# Refining a minibinder against a Pedobacter DUF6266 protein

The target is a DUF6266 family protein from an unclassified Pedobacter, possibly one domain of it.

Target sequence: MNILLSKWTIYSKALVSKGELPPAVAPSISVLPNGVEFTWQMPQDMDYRYRNNRAMLLLYFPQGVDASGVPHAVWELSGARRSDGLDFIALDTNEQGKSFEAYISFISDDRFNVSDSMWVTTE

Starting binder: RSLIESLREHPDPGAAWPIFVLMDIAEEDDIPLREFFSDEEIAAIREYAERVPPDIRAEILERLAYLQSR

A model of the two together, with the target as the first chain:
Amino acid sequence: MNILLSKWTIYSKALVSKGELPPAVAPSISVLPNGVEFTWQMPQDMDYRYRNNRAMLLLYFPQGVDASGVPHAVWELSGARRSDGLDFIALDTNEQGKSFEAYISFISDDRFNVSDSMWVTTE
Amino acid sequence: RSLIESLREHPDPGAAWPIFVLMDIAEEDDIPLREFFSDEEIAAIREYAERVPPDIRAEILERLAYLQSR
């Protein structure tokens, strides 16, 4: 049985699904002492069915987090709901203060549909 | 936090997301895949691929082979 694919963006091939969820709208990050806060918008004209989508977060550390310098990543696969507009990923002591790139996506409650991934810059 | 723990906790297709993000980064920045994934993690990714729908499995395995050959 073939899975019907909607259009893909060049930013993500993370899931093959029967639909595409809306990507994060105006996502941003703030660095806190013990982690990274993600924020995004929930447009009032967005279909209410997407309000319960859960955030997926990833931080990529190209310079690593220890003396080895080996690239490092951390992620959360079942975070806050899209309607919350905010989530947080805790960092271990080794990860705090290190340079990173941030990515966000959303996933449906049944975990078979995702959004495109968005690269997120500091505000 | 670990990839192996994530694949255990989320045996669904959504767990492919961090794998594909890191593969995209490795391809775009020409970084060896082994800098993101240990041999044990690559084995876990192959095992996970056996449990997902065929087109997701094919994508994982094709990208793994391509990135490992570079």
């Amino acid at each position: 049985m073939n899975i019907l694919l909607s259009k893909w963006t060049i930013y993500s091939k993370a899931l093959v699904s029967k639909g595409e969820l809306p990507p994060a709208v105006a996502p941003s990050i703030s660095v806190l002492p013990n982690g990274v806060e993600f924020t995004w918008q929930m447009p009032q004209d967005m279909d209410y069915r997407y309000r319960n989508n859960r955030a997926m977060l990833l931080l990529y550390f190209p310079q690593g987090v220890d003396a080895s310098g080996v690239p490092h990543a951390v992620w959360e696969l079942s975070g806050a709901r899209r309607s919350d507009g905010l989530d947080f990923i805790a960092l271990d002591t080794n990860e705090q203060g290190k340079s990173f790139e941030a990515y966000i996506s959303f996933i449906s409650d049944d975990r078979f549909n995702v959004s495109d991934s968005m690269w997120v810059t500091t505000e | 936090r670990s990839l192996i723990e994530s694949l255990r906790e989320h045996p669904d297709p959504g767990a492919a997301w961090p794998i594909f993000v890191l593969m995209d980064i490795a391809e775009e920045d020409d970084i060896p895949l082994r800098e993101f994934f240990s041999d044990e993690e690559i084995a876990a990714i192959r095992e996970y691929a056996e449990r997902v729908p065929p087109d997701i499995r094919a994508e994982i395995l094709e990208r793994l082979a391509y990135l490992q050959s570079r």

Every structure and binding outcome described here is a computational prediction, not a measurement.

## Step 1

What happens when the starting design, our first baseline, takes L22->I in helix 2 and R63->A in helix 4?

Result: It ranks far worse. L22 rests against the target's L58 and A73, whereas I22 meets A73 and W75 in a shifted pose. Position 63 has no stable contact either way, so the lost L58 packing is a plausible cause.

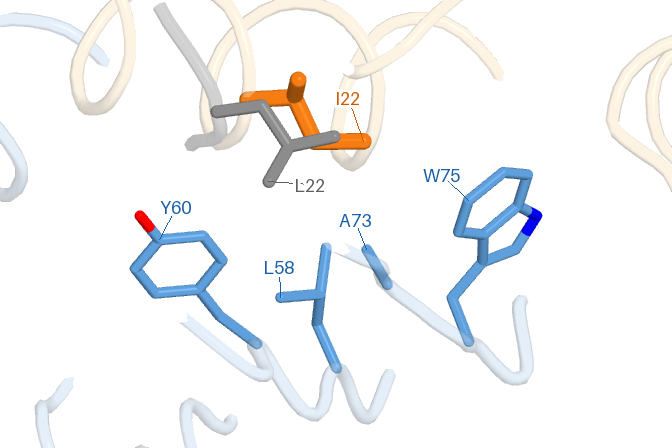
L22->I near the target's L58, A73 and W75, with the old side chain gray, the new one orange and target residues blue. The close-ups each come from a single predicted structure, whose polar contacts are dashed; the text counts only contacts that most of the models share.

## Step 2

How do W17->Y and L22->W, both in helix 2, fare?

Result: The pair is far inferior by the score, and no reliable complex is predicted. W17 covers the target's M56–L58 and Y103–S105 and hydrogen-bonds to S117. Tyrosine may fit there poorly, or tryptophan may crowd L22's site.

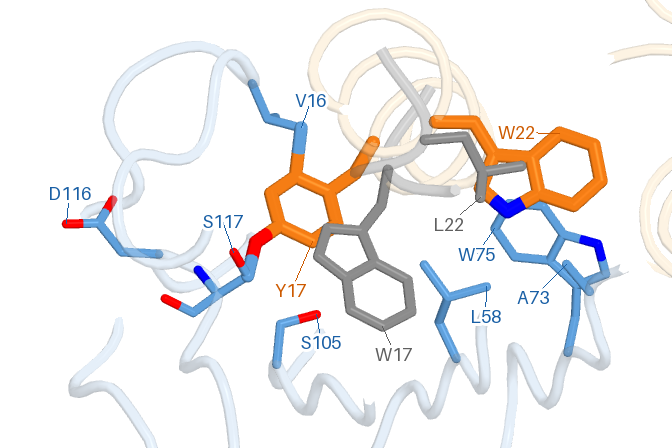
W17->Y and L22->W, with the target's L58, A73, W75 and S117.

## Step 3

What about R1->V at the N-terminus with P18->F in helix 2?

Result: Affinity is expected to fall sharply, and the binder's placement becomes uncertain. R1 contacts the target's V74 and hydrogen-bonds to its A90 backbone, which valine's side chain cannot do. P18 nestles against the target's W75 and L77, where phenylalanine may be too large.

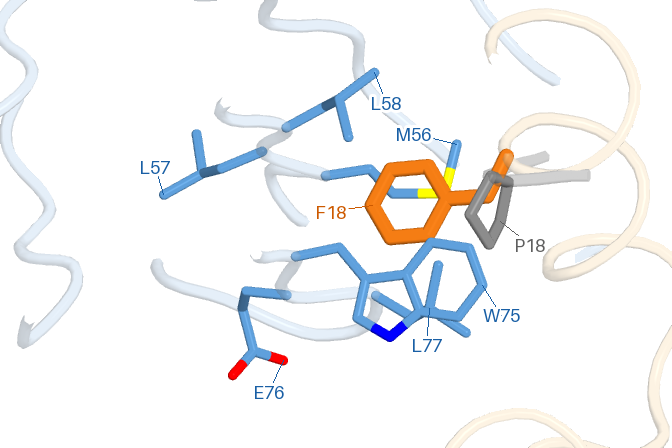
P18->F beside the target's W75 and L77.

## Step 4

Do A16->V and L22->A suit helix 2?

Result: They rank much worse, with no dependable pose. A16 has no lasting target contact, while alanine at 22 removes most of the side chain lying on the target's L58 and A73. That probably leaves a gap, though valine could also unsettle the helix.

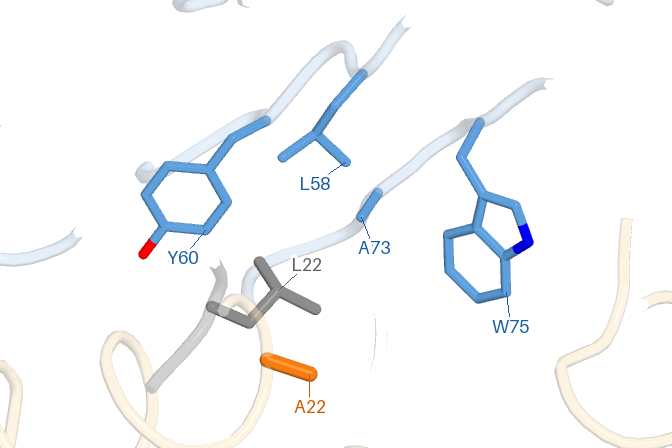
L22->A near the target's L58 and A73.

## Step 5

What follows from F36->V in a loop and R63->L in helix 4?

Result: The mutations are expected to reduce affinity. F36 lies against the target's Y60 and P71, and the shorter valine loses both. L63 only grazes the target's L4. The pose moves, and binder W17 loses its hydrogen bond to the target's S117.

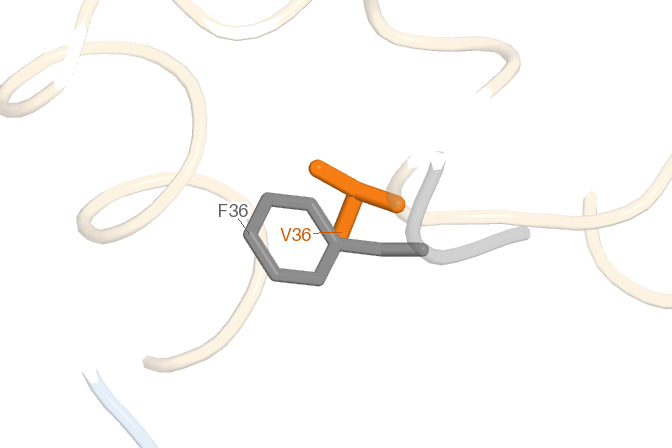
F36->V, with the old binder overlaid on the new pose and no target residue near enough to draw.

## Step 6

How does helix 2 respond to P13->L and W17->L?

Result: This design ranks better and becomes the baseline. Like the proline, L13 contacts the target's F112. L17 gives up tryptophan's broad footprint and hydrogen bond, touching the target's M56, L58 and L77. The binder repositions, bringing E28 against the target's K7. A smaller hydrophobic residue may let the helix seat better, but neither mutation is tested alone.

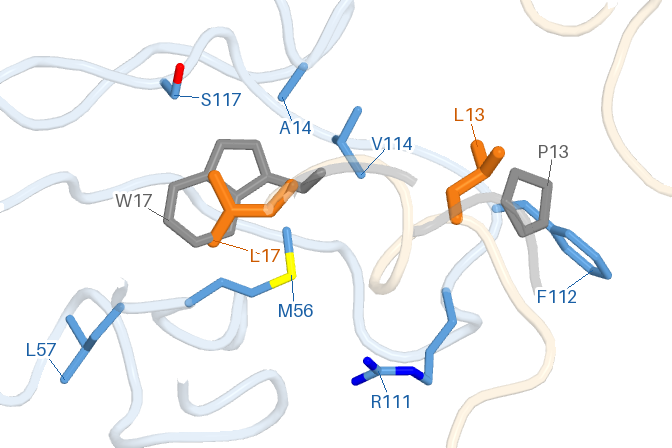
P13->L and W17->L, with the target's M56, F112, V114 and S117.

## Step 7

What do R1->W at the N-terminus and S6->Y in helix 1 do?

Result: A large drop in affinity is expected. W1 leans on the target's W75, which R1 only brushes. Y6 trades serine's hydrogen bond to W75 for contact with the target's L77 and a hydrogen bond to its R111. Binder H10 loses both those partners, suggesting that tyrosine displaces it.

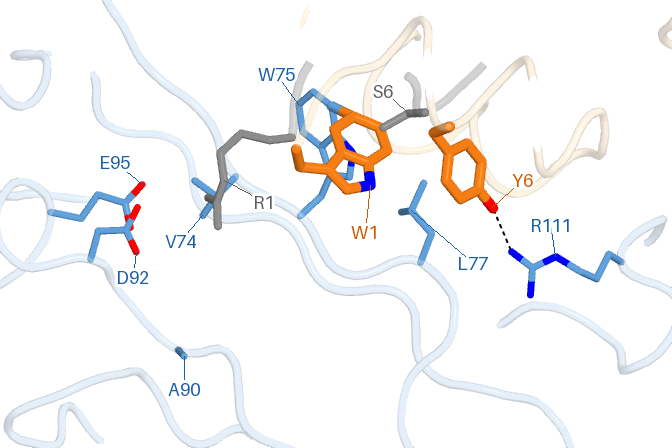
R1->W and S6->Y around the target's W75, L77 and R111.

## Step 8

Where do L3->F in helix 1 and E28->L in helix 2 leave the design?

Result: It ranks far worse, and no trustworthy pose emerges. In the baseline, L3 touches the target's W75 and E28 its K7. The ring may be too bulky, or leucine a poorer neighbour for lysine than glutamate is.

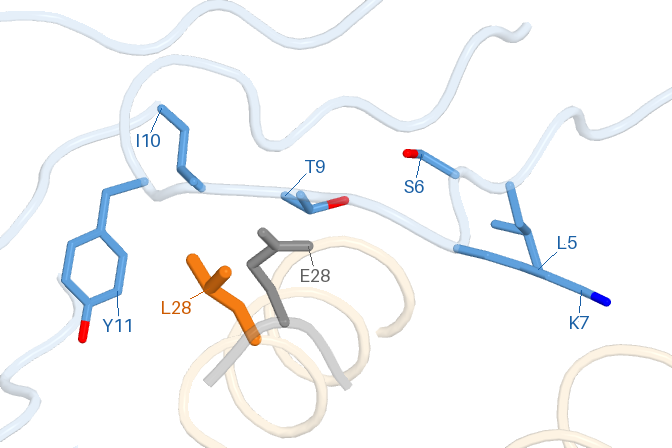
E28->L near the target's S6, K7 and I10.

## Step 9

How do I25->V in helix 2 and E62->N in helix 4 compare with the baseline?

Result: They are inferior by the score. I25 spans the target's Y60 and Y103, but valine, one carbon smaller, keeps only Y60. Position 62 stays off the interface. The pose shifts and binder D29 gains a hydrogen bond to Y60, apparently not enough to compensate.

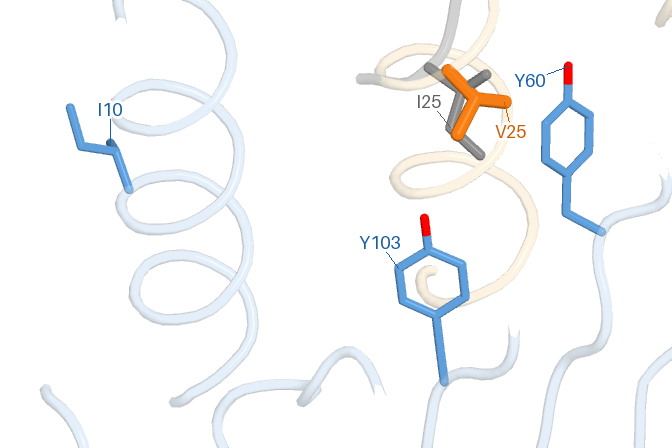
I25->V with the target's Y60 and Y103.

## Step 10

What if I25->V comes with D55->L in helix 4?

Result: This pairing ranks far worse. V25 again keeps only the target's Y60, and the pose moves. Uncharged L55 also loses aspartate's salt bridge to the target's K18, which may explain the steeper fall than in step 9.

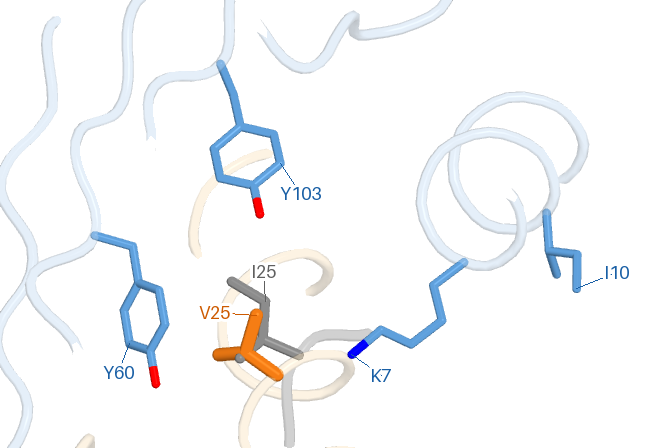
I25->V among the target's K7, I10, Y60 and Y103.

## Step 11

How does L3->F in helix 1 fare alongside F36->I in the loop?

Result: Together they are expected to reduce affinity greatly. F3 retains leucine's contact with the target's W75. I36 only skims the target's Y60 and loses P71, suggesting that it lacks the ring's reach.

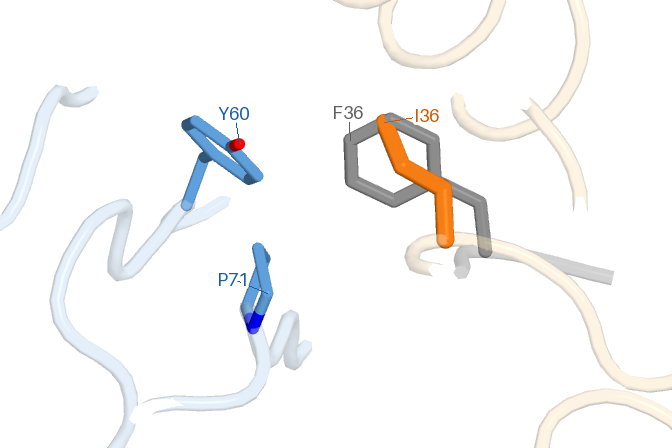
F36->I with the target's Y60 and P71.

## Step 12

What comes of G14->A in helix 2 and F36->L in the loop?

Result: The design is much inferior by the score. G14 lies just within reach of the target's M56, L77, I107 and R111, and alanine presses on L77. L36 loses the target's Y60 and scarcely meets P71. Binder V21 and L22 lose the target's Y103 and A73, respectively. Crowding at 14 or lost reach at 36 could be responsible.

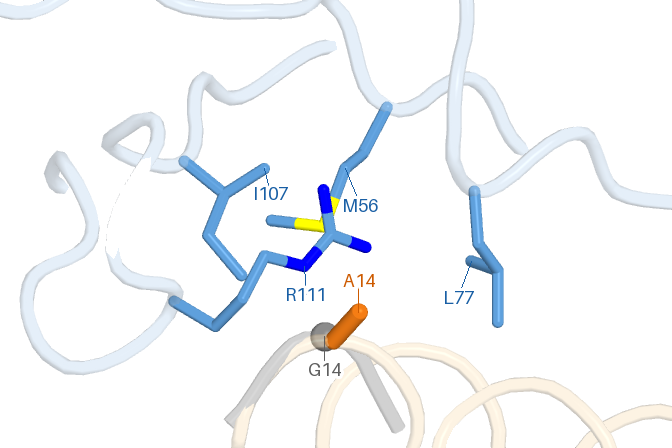
G14->A among the target's M56, L77, I107 and R111.

## Step 13

What is the effect of D24->N and D29->E in helix 2?

Result: They are expected to enhance affinity, and this design becomes the baseline. D24 only brushes the target's K13, whereas N24 sits against its L5 and W8. E29 reaches the target's P71, where D29 had no stable partner. In the shifted pose, binder V21 gains the target's W8, and L13 moves from its F112 to V114. A neutral amide probably suits the hydrophobic patch better than a charge, though the longer glutamate may contribute too.

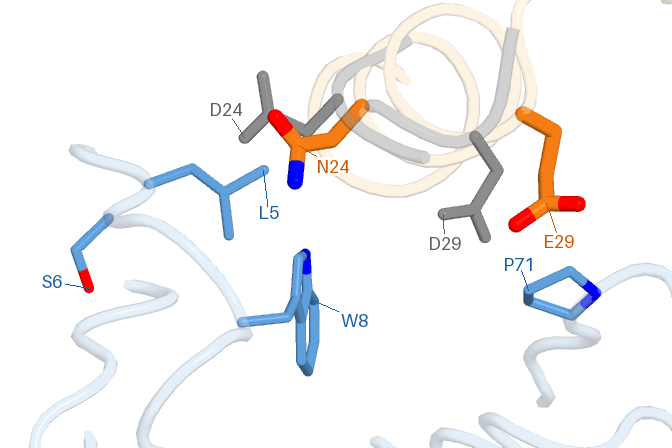
D24->N and D29->E near the target's L5, W8 and P71, with the old binder overlaid on the new pose.

## Step 14

What do F36->W in the loop and R63->M in helix 4 bring?

Result: The design ranks about the same, and the baseline stays. F36 now only grazes the target's V70, and the larger W36 rests on it. M63 loses arginine's faint contact with the target's L5. In this pose, the loop seems to tolerate either ring.

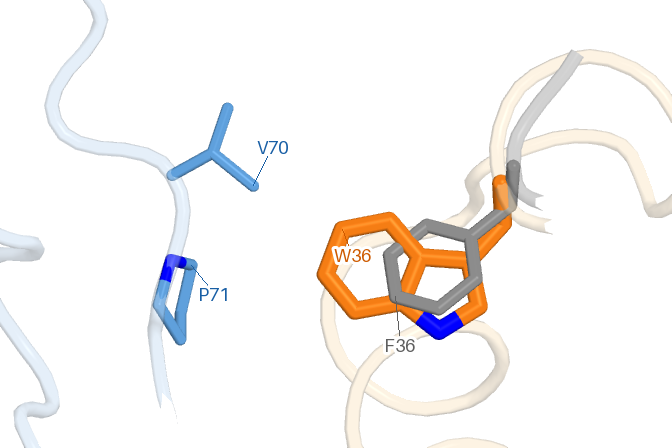
F36->W beside the target's V70 and P71.

## Step 15

How do L17->F and E28->A in helix 2 perform?

Result: They are level by the score and are not kept. L17 touches the target's L58, while F17 spreads over M56–L58, Y103–S105 and S117. A28 meets the target's I10, replacing glutamate's glancing contacts with W8 and Y60. As the pose shifts, binder V21 loses the target's W8, and I25 and E29 lose its P71, perhaps cancelling the gains.

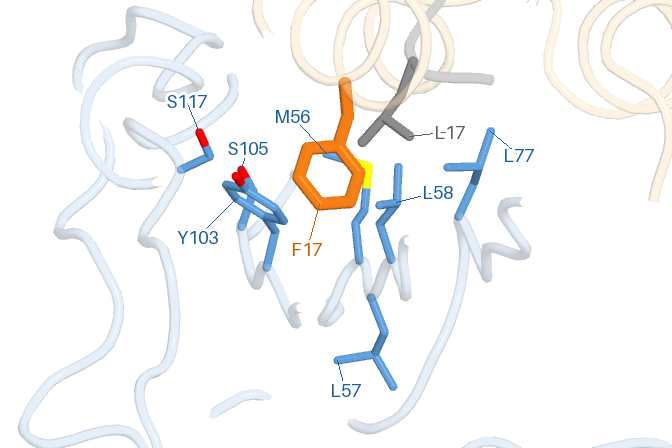
L17->F with the target's M56, L58, Y103 and S105.

## Step 16

What happens with L3->I in helix 1 and I25->L in helix 2?

Result: These swaps rank far worse. I3 contacts the target's W75 more fully than L3 does. L25 keeps the target's Y60 but exchanges P71 for Y11. Side-chain shape may matter at 25, although the contacts do not explain so large a drop.

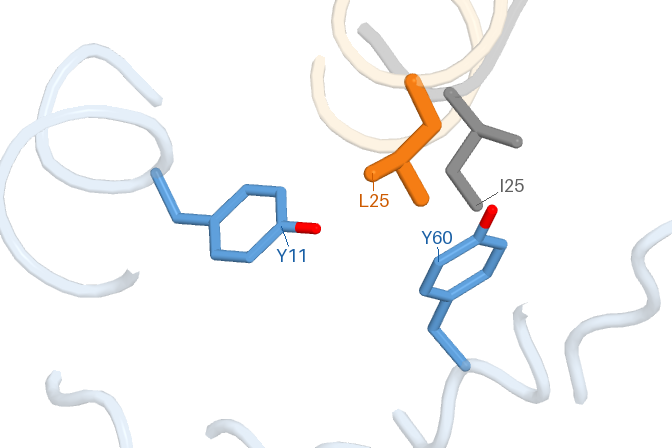
L3 aside, I25->L is shown near the target's Y11 and Y60, with the old binder overlaid on the new pose.

## Step 17

What if L17->F is paired with P18->V in helix 2?

Result: Affinity is expected to decrease. F17 spreads as in step 15, and V18 adds the target's L58 to proline's W75 and L77. The pose shifts, with binder L13, V21 and L22 losing the target's V114, W8 and W75, respectively. Comparison with step 15 casts suspicion on valine, although E28->A is also absent here.

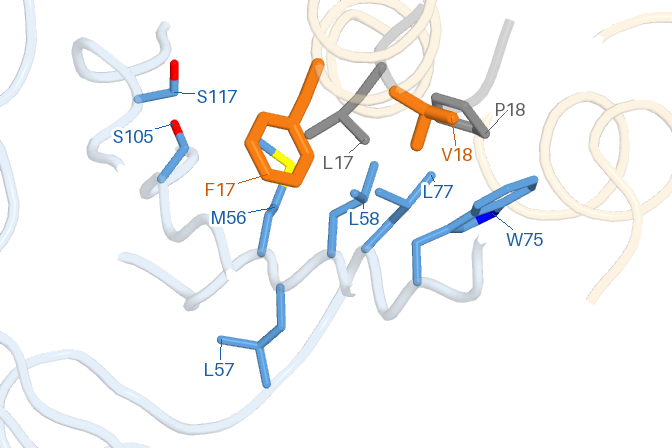
L17->F and P18->V with the target's L58, W75 and L77.

## Step 18

How do L13->K and L17->D in helix 2 affect the design?

Result: It is far inferior by the score, without a credible pose. The leucines contact the target's V114 and L58, respectively. Charged replacements probably pay heavily for shedding water against these hydrophobic residues.

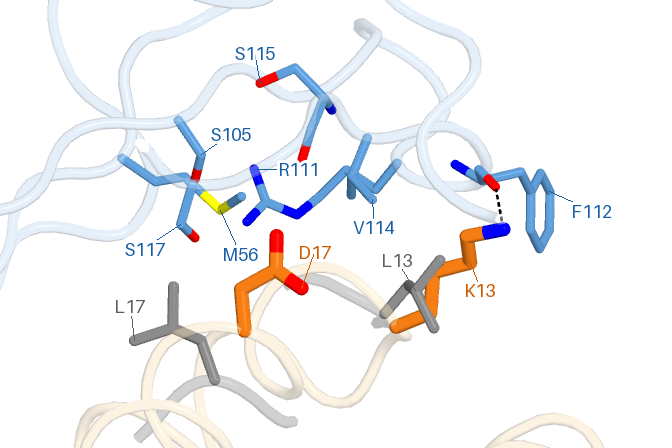
L13->K and L17->D with the target's M56, F112 and V114.

## Step 19

What do V21->I and E29->D do in helix 2?

Result: They rank far worse. V21 contacts the target's W8 and L58, while I21 contacts L58 and Y103. The shorter D29 loses the target's P71 and only skims Y60. The binder shifts and I25 also loses P71, so this pair seems to undo part of the seating reached in step 13.

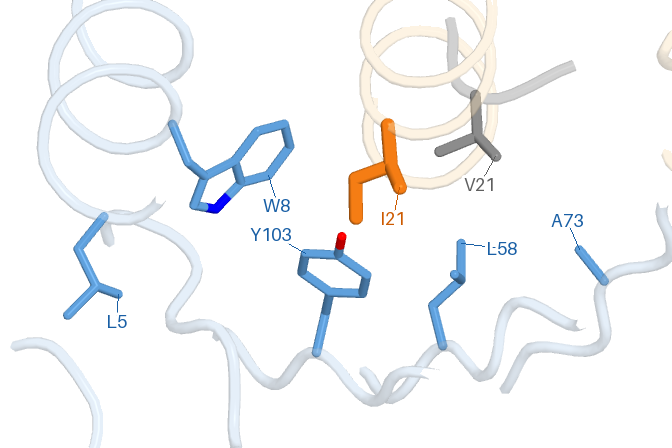
V21->I with the target's W8, L58 and Y103.

## The final design

The best design is that of step 13, carrying P13->L, W17->L, D24->N and D29->E. It ranks far better than the start, and its interface is predicted with confidence.

Final binder: RSLIESLREHPDLGAALPIFVLMNIAEEEDIPLREFFSDEEIAAIREYAERVPPDIRAEILERLAYLQSR

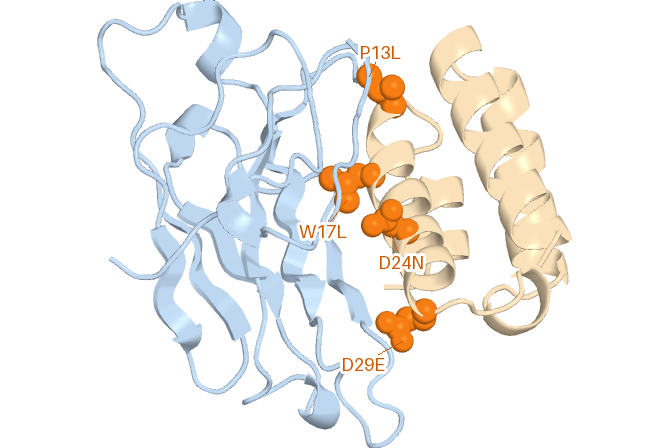
The final complex, with the target pale blue, the binder pale orange and side chains that differ from the start as orange spheres.

## What this target wants

The predictions favor a largely hydrophobic helix 2 laid across the target's strands and neighbouring loops. Binder L17 and V21 cover the target's L58, P18 and L22 meet its W75, and I25 meets its Y60 and P71. Leucine suits position 13 beside the target's V114, and a long glutamate at 29 reaches P71. Binder F20, V21 and neutral N24 engage the target's L5 and W8.

Around this core, the modelled interface uses small binder S6 to hydrogen-bond to the target's W75, H10 against its L77, and acidic D12 for a salt bridge with its R111. Binder I31 and I56 touch the target's V70 and N2, respectively.

Because mutations come in pairs, individual preferences remain inferences. The predictions favor keeping L3, P18, V21, L22, I25 and an aromatic residue at 36. They disfavor charges at 13 and 17 together, and added bulk at 6 or 14. A larger ring at 17 widens the local footprint without a predicted gain, so how the whole helix sits appears to matter more than how much one side chain covers.